A tryptophan set in a helix, flanked by valines, a methionine and a phenylalanine, marks this site on an MbcA/ParS/Xre family antitoxin from Burkholderiales. The binder is a nanobody, numbered sequentially along its chain rather than by an antibody scheme.

Target sequence: MLNSRDPKKEQLAALRAEVVRMVAESGNPEGFDPDSWLQQWLSSPNPALGNRQPDSLLDSPDGFQDVLDVLRSMQSGAYR

Starting nanobody: QVQLQESGGGLVQPGGSLRLSCAASGSISDIYDSGWYRQTPGNQRELVATINAFGIKKYADSLKGRFTISRENAENTVYLQMNSLKPEDTAIYYCKYGIGGRDGRAREYWGQGTQVTVSS

Backbone model:
């Protein structure tokens, strides 16, 4: 379990805020649970990250930035 | 590679219901969005319904609440429940997935299409 002094906890909070923002911009956020969604997404191997789980990359600034970039790309996905 | 398998189309009487299914298989771990489009001869393919990575749903205004999109994450399958069907719903229905690849960009994958015919 992560404690409040863990830099990974700070990065998780930033990712959560980004998910909340993206959901609000996508439509009605009612009923959406960002914590559950993010927990599942972070634990799933991601092809854009070399099939690594995103949560394994949050211990470095470069890894965090890679995860954030992938997350943000999901908002700009194939809407046409 | 990703492959899509559509099912559930067919012939139905006005007022009837159909449930379309579209299962995605292959290297799938980051679905950005999925949805359904339809097309009639001589017209552009039009949006029916989408569900994005966060579960936020969008519908074409013309559906007036008759269709419901849903997704089963454990099976990578998207559904379109079609109720109160009308002759104007007759079309080829295509499922689409937008899936993130190794470069982080979404790739579009389209089903082959399934015919829905609403006729008395």
């Amino acid at each position: 379990m992560l404690n409040s002094r863990d830099p990974k906890k700070e990065q998780l909070a930033a990712l959560r805020a980004e998910v909340v923002r993206m959901v609000a911009e996508s439509g009605n956020p009612e009923g959406f649970d960002p914590d559950s969604w993010l927990q599942q997404w972070l634990s799933s191997p991601n092809p854009a990250l070399g099939n690594r789980q995103p949560d394994s990359l949050l211990d470095s600034p470069d890894g965090f930035q890679d995860v954030l970039d992938v997350l943000r790309s999901m908002q700009s996905g194939a809407y046409r | 590679q990703v492959q899509l398998q559509e099912s559930g189309g067919g012939l139905v009487q006005p007022g009837g219901s159909l449930r379309l299914s579209c299962a995605a298989s292959g290297s799938i771990s980051d679905i950005y969005d999925s949805g359904w489009y339809r097309q009639t001869p001589g017209n552009q393919r039009e949006l029916v319904a989408t569900i994005n990575a966060f579960g936020i749903k969008k519908y074409a205004d013309s559906l007036k609440g008759r269709f419901t999109i849903s997704r089963e994450n454990a099976e990578n399958t998207v559904y379109l429940q079609m109720n109160s069907l009308k002759p104007e719903d007759t079309a080829i229905y295509y499922c689409k997935y937008g899936i993130g690849g190794r470069d982080g960009r979404a790739r579009e994958y389209w089903g082959q299409g399934t015919q829905v015919t609403v006729s008395s």

All structures here are computed, and every change in binding is a model's prediction rather than a measurement.

At the start, nanobody F54 in CDR2 nestles among target V19, M22, V23, F32 and that tryptophan, W37. Nearby, nanobody A53 hydrogen-bonds to W37 through its backbone, and N52 bonds to target S26. In CDR1, D30 bonds to target W41 and N46. Mutations always belong to the nanobody, and each variant is compared with the parent sequence, meaning the best design so far.

## Variant 1

Is the predicted effect of I31V, D33E, G98Q and A106M enhancing, neutral or detrimental? Detrimental. I31 and D33 in CDR1 and A106 in CDR3 only graze target M74, Y79 and A78, respectively. None of the new residues finds a lasting contact, and the nanobody settles differently. Such faint lost contacts explain little.

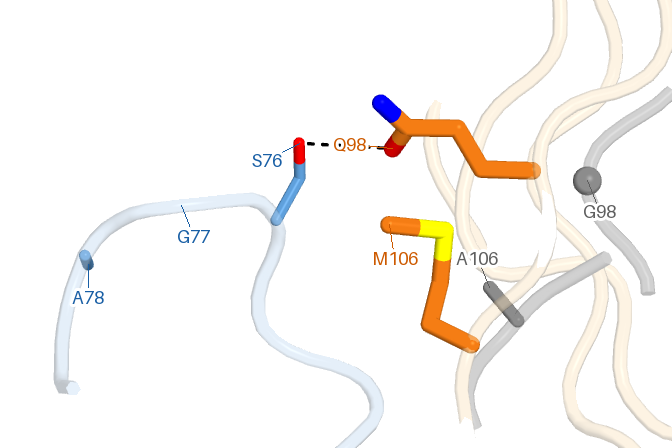
A106M and G98Q near target S76, G77 and A78, with old side chains gray, new ones orange and target residues blue. In every panel, a dashed line is a polar contact in that particular model; only those that persist from model to model count as bonds in the text.

## Variant 2

Do D33E, I56T and R102K strengthen binding? No, predicted binding is far weaker. The model cannot place the nanobody reliably. I56 in CDR2 normally lies against target V23, S26 and G27, and the smaller, more polar threonine may cover them poorly. The other two mutations, at lightly engaged positions, could also contribute.

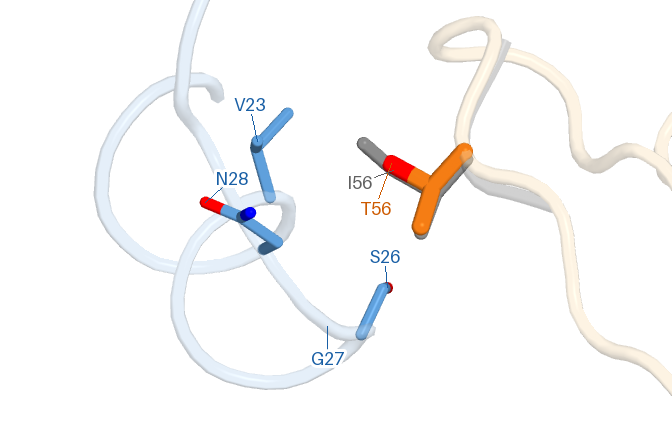
I56T beside target V23, S26, G27 and N28, with the variant overlaid on the parent's pose.

## Variant 3

Is the variant with Y32Q, I56V, G100S and G101Y expected to bind more or less avidly than the parent sequence? Much less avidly. No dependable complex emerges. Y32 in CDR1 ordinarily hydrogen-bonds to target S73 and rests against M74. Losing its ring, shortening I56 or stiffening CDR3 by replacing two glycines could each be costly.

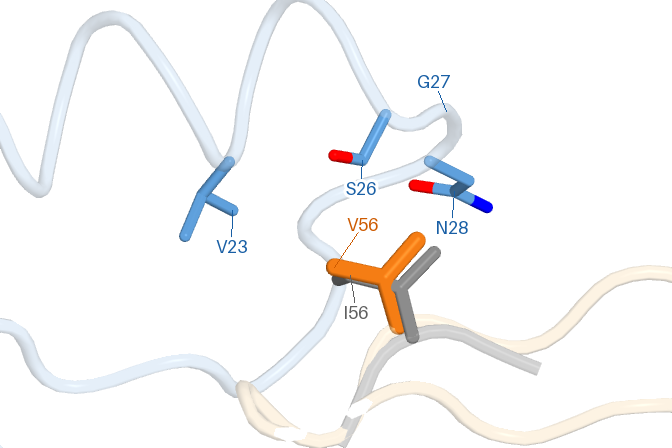
I56V beside target V23, S26, G27 and N28.

## Variant 4

What do A106V and E108R mean for target engagement? Much weaker engagement is predicted. The binding mode becomes uncertain, although the original CDR3 residues merely brush target A78 and R80. An arginine near R80 might be repelled, but the contacts do not establish this.

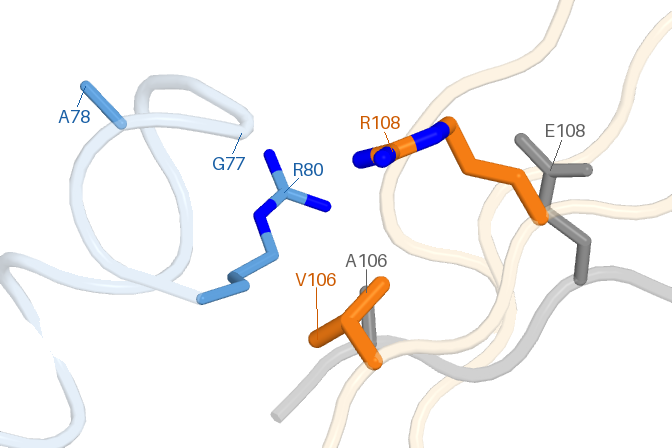
A106V and E108R near target G77, A78 and R80.

## Variant 5

Is binding gained or reduced with S29A and Y32E? Sharply reduced, the model predicts. It finds no convincing placement. In the parent, S29 leans on target P47 and Y32 covers M74. A charged glutamate is plausibly a poor substitute for a ring beside methionine, though its effect is not isolated.

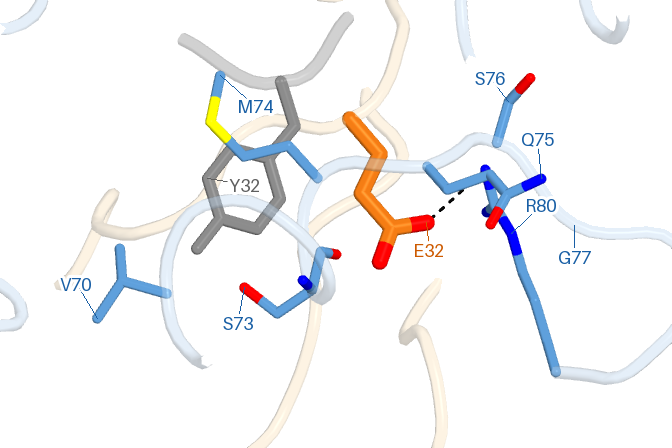
Y32E near target V70, S73 and M74.

## Variant 6

Does the variant with Y32W and A53S outperform the parent sequence? No, it is predicted to underperform. W32 lies across target S73, M74 and G77 but gives up tyrosine's hydrogen bond. S53 keeps the backbone bond to target W37, and I56 gains target P29. The missing bond or a new hydroxyl beside the hydrophobic patch may be responsible.

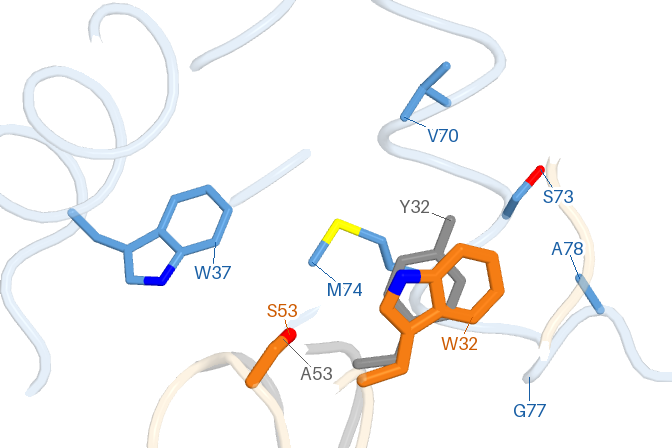
Y32W and A53S with target W37, S73, M74 and G77.

## Variant 7

How would you classify the effect of Y32W, G98R, R102E and A106G on affinity? Enhancing, by prediction. Where glycine made no contact, R98 hydrogen-bonds to the backbone of target M74. Arginine suits this role because it is long and can donate bonds to exposed carbonyls near a helix end. W32 covers target S73 and M74, E102 settles against P47, I56 reaches P29, and G106 stays clear. Since Y32W also appears in the weaker variant 6, its companions probably matter. All four mutations carry forward.

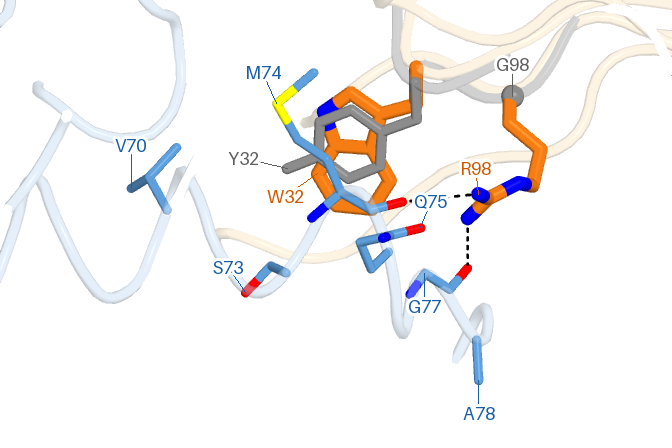
Y32W and G98R beside target S73, M74 and Q75.

## Variant 8

Do I31F and R105Y strengthen binding? No, predicted binding stays about the same. F31 skims target M74 just as isoleucine does, and position 105 in CDR3 remains out of contact. The added rings apparently find little to cover, and neither is kept.

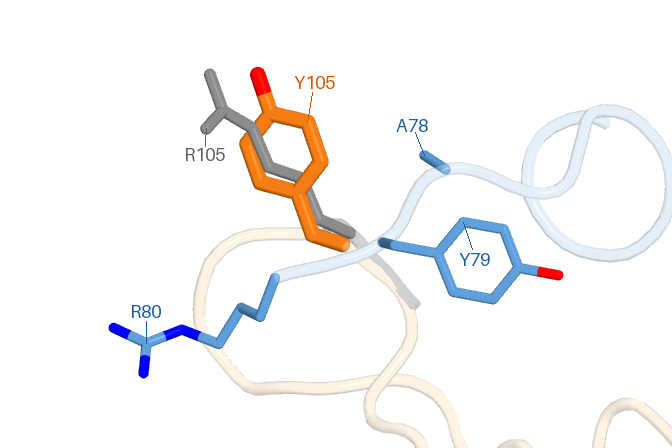
R105Y near target A78, Y79 and R80.

## Variant 9

With S29V, G100I and R105K, should the nanobody bind more or less avidly? Far less avidly, according to the model. V29 touches target P47 and A48, I100 meets G77, and K105 grazes it. However, the nanobody moves: W32 trades target S73 for Q75 and A78, D30 meets M74, and I56 loses P29. The added bulk may force a poorer overall fit despite the new contacts.

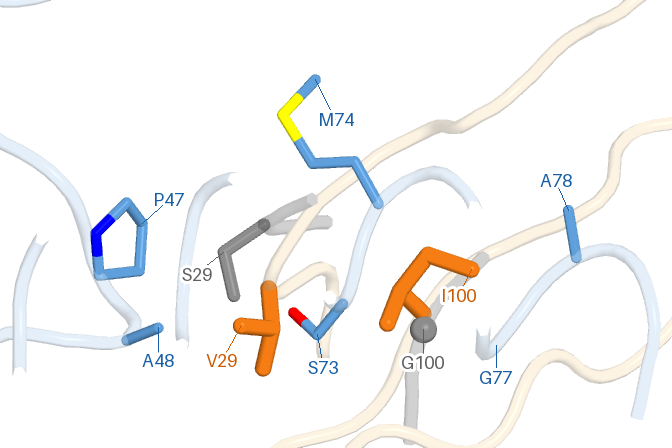
S29V and G100I near target P47, A48 and G77, with the parent overlaid on the new pose.

## Variant 10

Can you predict the consequence of S29M, I56N and K58H? Probably no real change in engagement. M29 reaches target P45 as well as P47. N56 gives up target P29 but stays against S26 and G27 and bonds to the V23 backbone. H58 exchanges lysine's bond to the target S26 backbone for contact with Y79. Gains and losses may cancel, and the parent stays. Position 56 can evidently be polar in this combination.

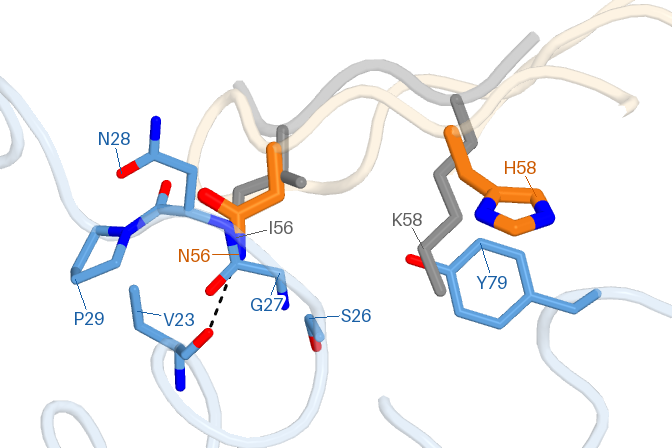
I56N and K58H with target V23, S26, G27 and Y79.

## Variant 11

Do S29G, D30E and R107Y bring a gain or a reduction in binding? A predicted gain. E30 keeps the hydrogen bonds to target W41 and N46, both good donors for a carboxylate, and its longer chain also reaches M74. G29 eases away from target P47, while Y107 makes no lasting contact. N52 regains its bond to target S26, and R98 adds one to the S73 backbone. A flexible glycine beside a longer acid may seat the loops better. All three join the parent sequence.

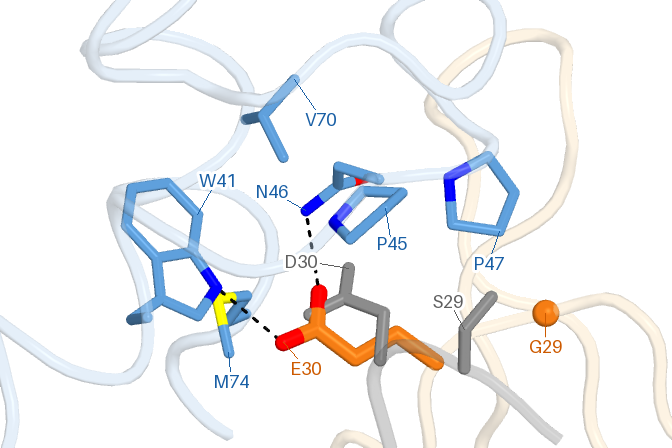
D30E and S29G beside target W41, N46, P47 and M74.

## Variant 12

Does the N52F and I56Y variant outperform the parent sequence? No, it falls far behind in the prediction. F52 cannot make asparagine's bond to target S26 and lies against G77 and A78 instead. Y56 bonds to the S26 backbone but leaves V23, and F54 loses target V19 while picking up Q75. Two extra rings seem to crowd F54 partly out of its pocket.

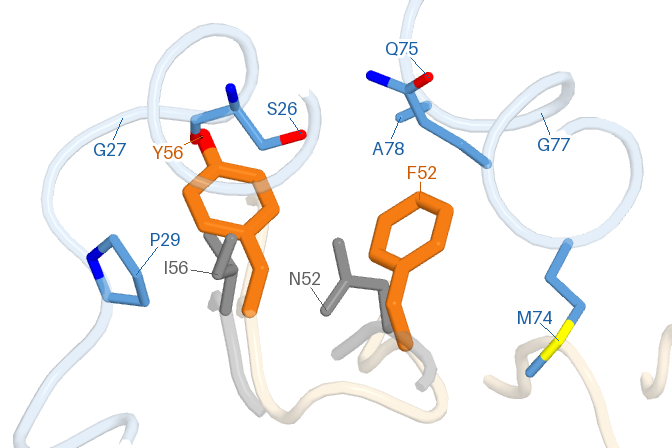
I56Y and N52F with target S26, G27, G77 and A78.

## Variant 13

Are G29S, E30D and G106A enhancing, neutral or detrimental to modelled affinity? Strongly detrimental. All three restore starting residues. D30 holds target N46 but loses W41 and M74, and joins S29 and E102 against P47. A106 makes no contact. The bonds from N52 to target S26 and from R98 to the S73 backbone disappear. This mirrors variant 11, suggesting that positions 29 and 30 influence the wider interface.

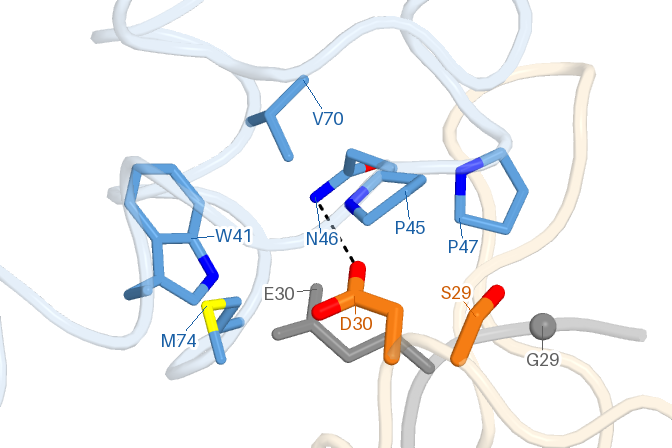
E30D and G29S beside target W41, N46, P47 and M74.

## Variant 14

Do W32Y, K57P, E102D and E108D strengthen binding? No, computed binding gets weaker. Y32 still covers target S73 and M74, and the other three new residues touch lightly or not at all. A53 and I56 gain hydrophobic contacts, but E30 loses target W41, N46 and M74. Those losses may explain the decline, though which mutation causes them is unclear.

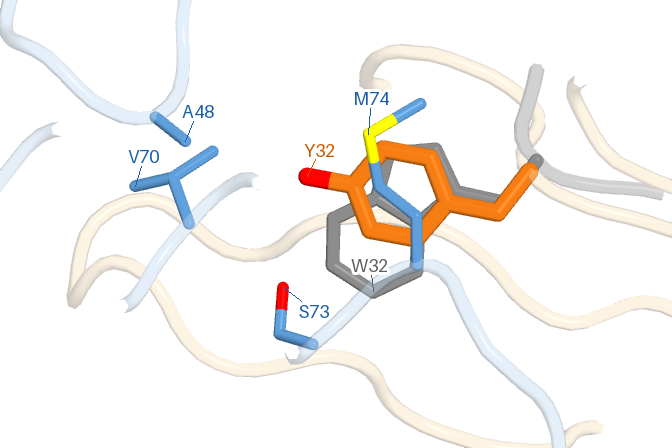
W32Y beside target V70, S73 and M74.

## Variant 15

Would D33L and R98P make the nanobody bind more or less avidly? Much less avidly, as modelled. No trustworthy arrangement is found. D33 only brushes target S76, whereas R98 bonds to the backbone of S73 and M74. Proline cannot donate those bonds and may distort the base of CDR3, making it the likelier cause.

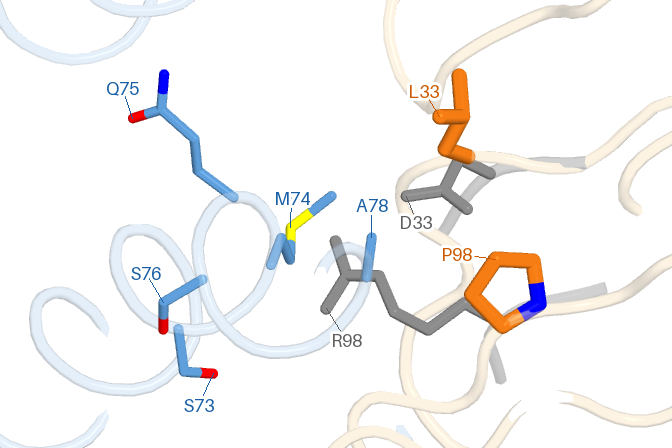
R98P and D33L near target S73, M74 and S76.

## Variant 16

What happens to target engagement with W32V and F54M? It is predicted to weaken greatly. The model no longer docks the nanobody with confidence. Both mutations remove interface rings, one from target S73 and M74 and the other from the W37 pocket. The replacements are hydrophobic too, so size and shape probably matter.

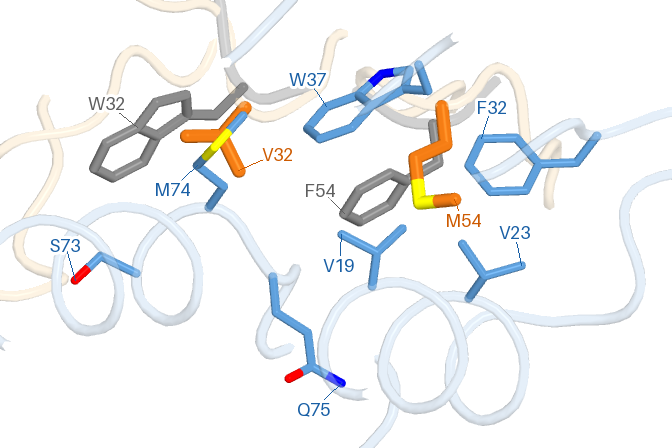
F54M and W32V near target V19, F32, W37 and M74, with the variant overlaid on the parent's pose.

## Variant 17

Is predicted binding gained or reduced with F54M, I56Y and K58Y? Greatly reduced. M54 stays in the pocket but misses target V23. Y56 abandons V23, S26 and G27 for P29, Y58 leaves S26 and merely grazes R80, and N52 loses its bond to S26. CDR2 thus releases much of this helix end, which likely explains the drop.

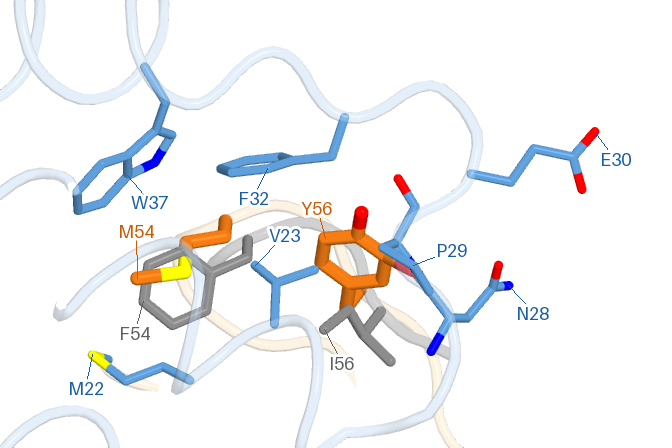
F54M and I56Y with target M22, V23, P29, F32 and W37.

## Variant 18

Can the W32D and I56Q variant outperform the parent sequence? No, it is predicted to do far worse. Q56 keeps isoleucine's contacts and adds bonds to the backbone of target V23 and N28. D32, however, touches only M74, while N52 loses its bond to target S26 and R98 its bond to M74. With an amide tolerated at 56 in variant 10, suspicion falls mainly on the lost ring.

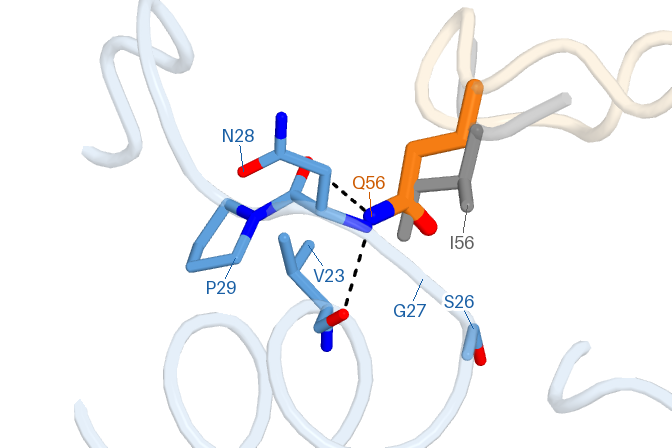
I56Q beside target V23, S26, G27 and N28.

## Variant 19

Would you class D33E and E108F as enhancing, neutral or detrimental? Enhancing, in the prediction. Neither new residue holds a contact with the target. Position 33 loses its light touch on target S76, and E30 slips off M74, so the contacts do not explain the gain. D33E also appears in two weaker variants and cannot be credited alone. Both mutations are kept.

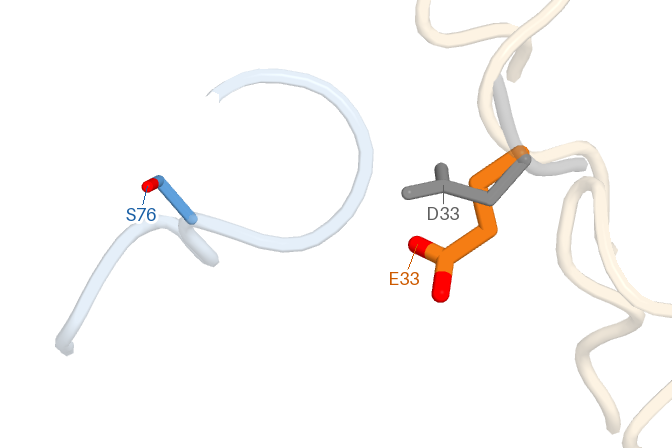
D33E near target S76.

## The resulting design

Variant 19 is the best overall, with a confidently modelled interface and predicted binding far better than the start. It carries S29G, D30E, Y32W, D33E, G98R, R102E, A106G, R107Y and E108F.

Final nanobody: QVQLQESGGGLVQPGGSLRLSCAASGSIGEIWESGWYRQTPGNQRELVATINAFGIKKYADSLKGRFTISRENAENTVYLQMNSLKPEDTAIYYCKYRIGGEDGRGYFYWGQGTQVTVSS

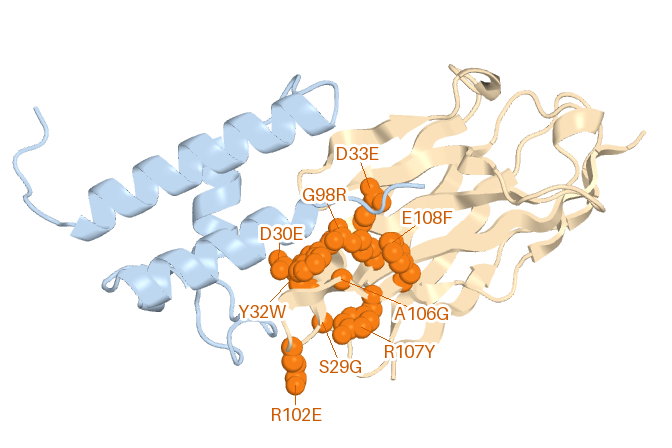
The final complex, with the target pale blue, the nanobody pale orange and side chains that differ from the start as orange spheres.

## What this target wants

Because mutations always come in groups, these preferences are inferences. The predictions favor phenylalanine at nanobody position 54, filling the pocket of target V19, M22, V23, F32 and W37. Around it, they favor the A53 backbone bond to W37, a small hydrogen-bonding N52 and K58 at target S26, and isoleucine at 56 over V23, S26 and G27, with asparagine tolerated in one combination.

At target S73 and M74, they favor a large aromatic residue at 32 and an arginine at 98 that reaches the backbone. Target W41 and N46 are best served by glutamate at 30, with glycine beside it at 29.

The predictions disfavor small or polar replacements for the ring at 32, methionine at 54, extra rings at 52, 56 or 58, and proline at 98. Replacing G100 also accompanies large losses, and added contacts are a poor bargain when existing ones are displaced.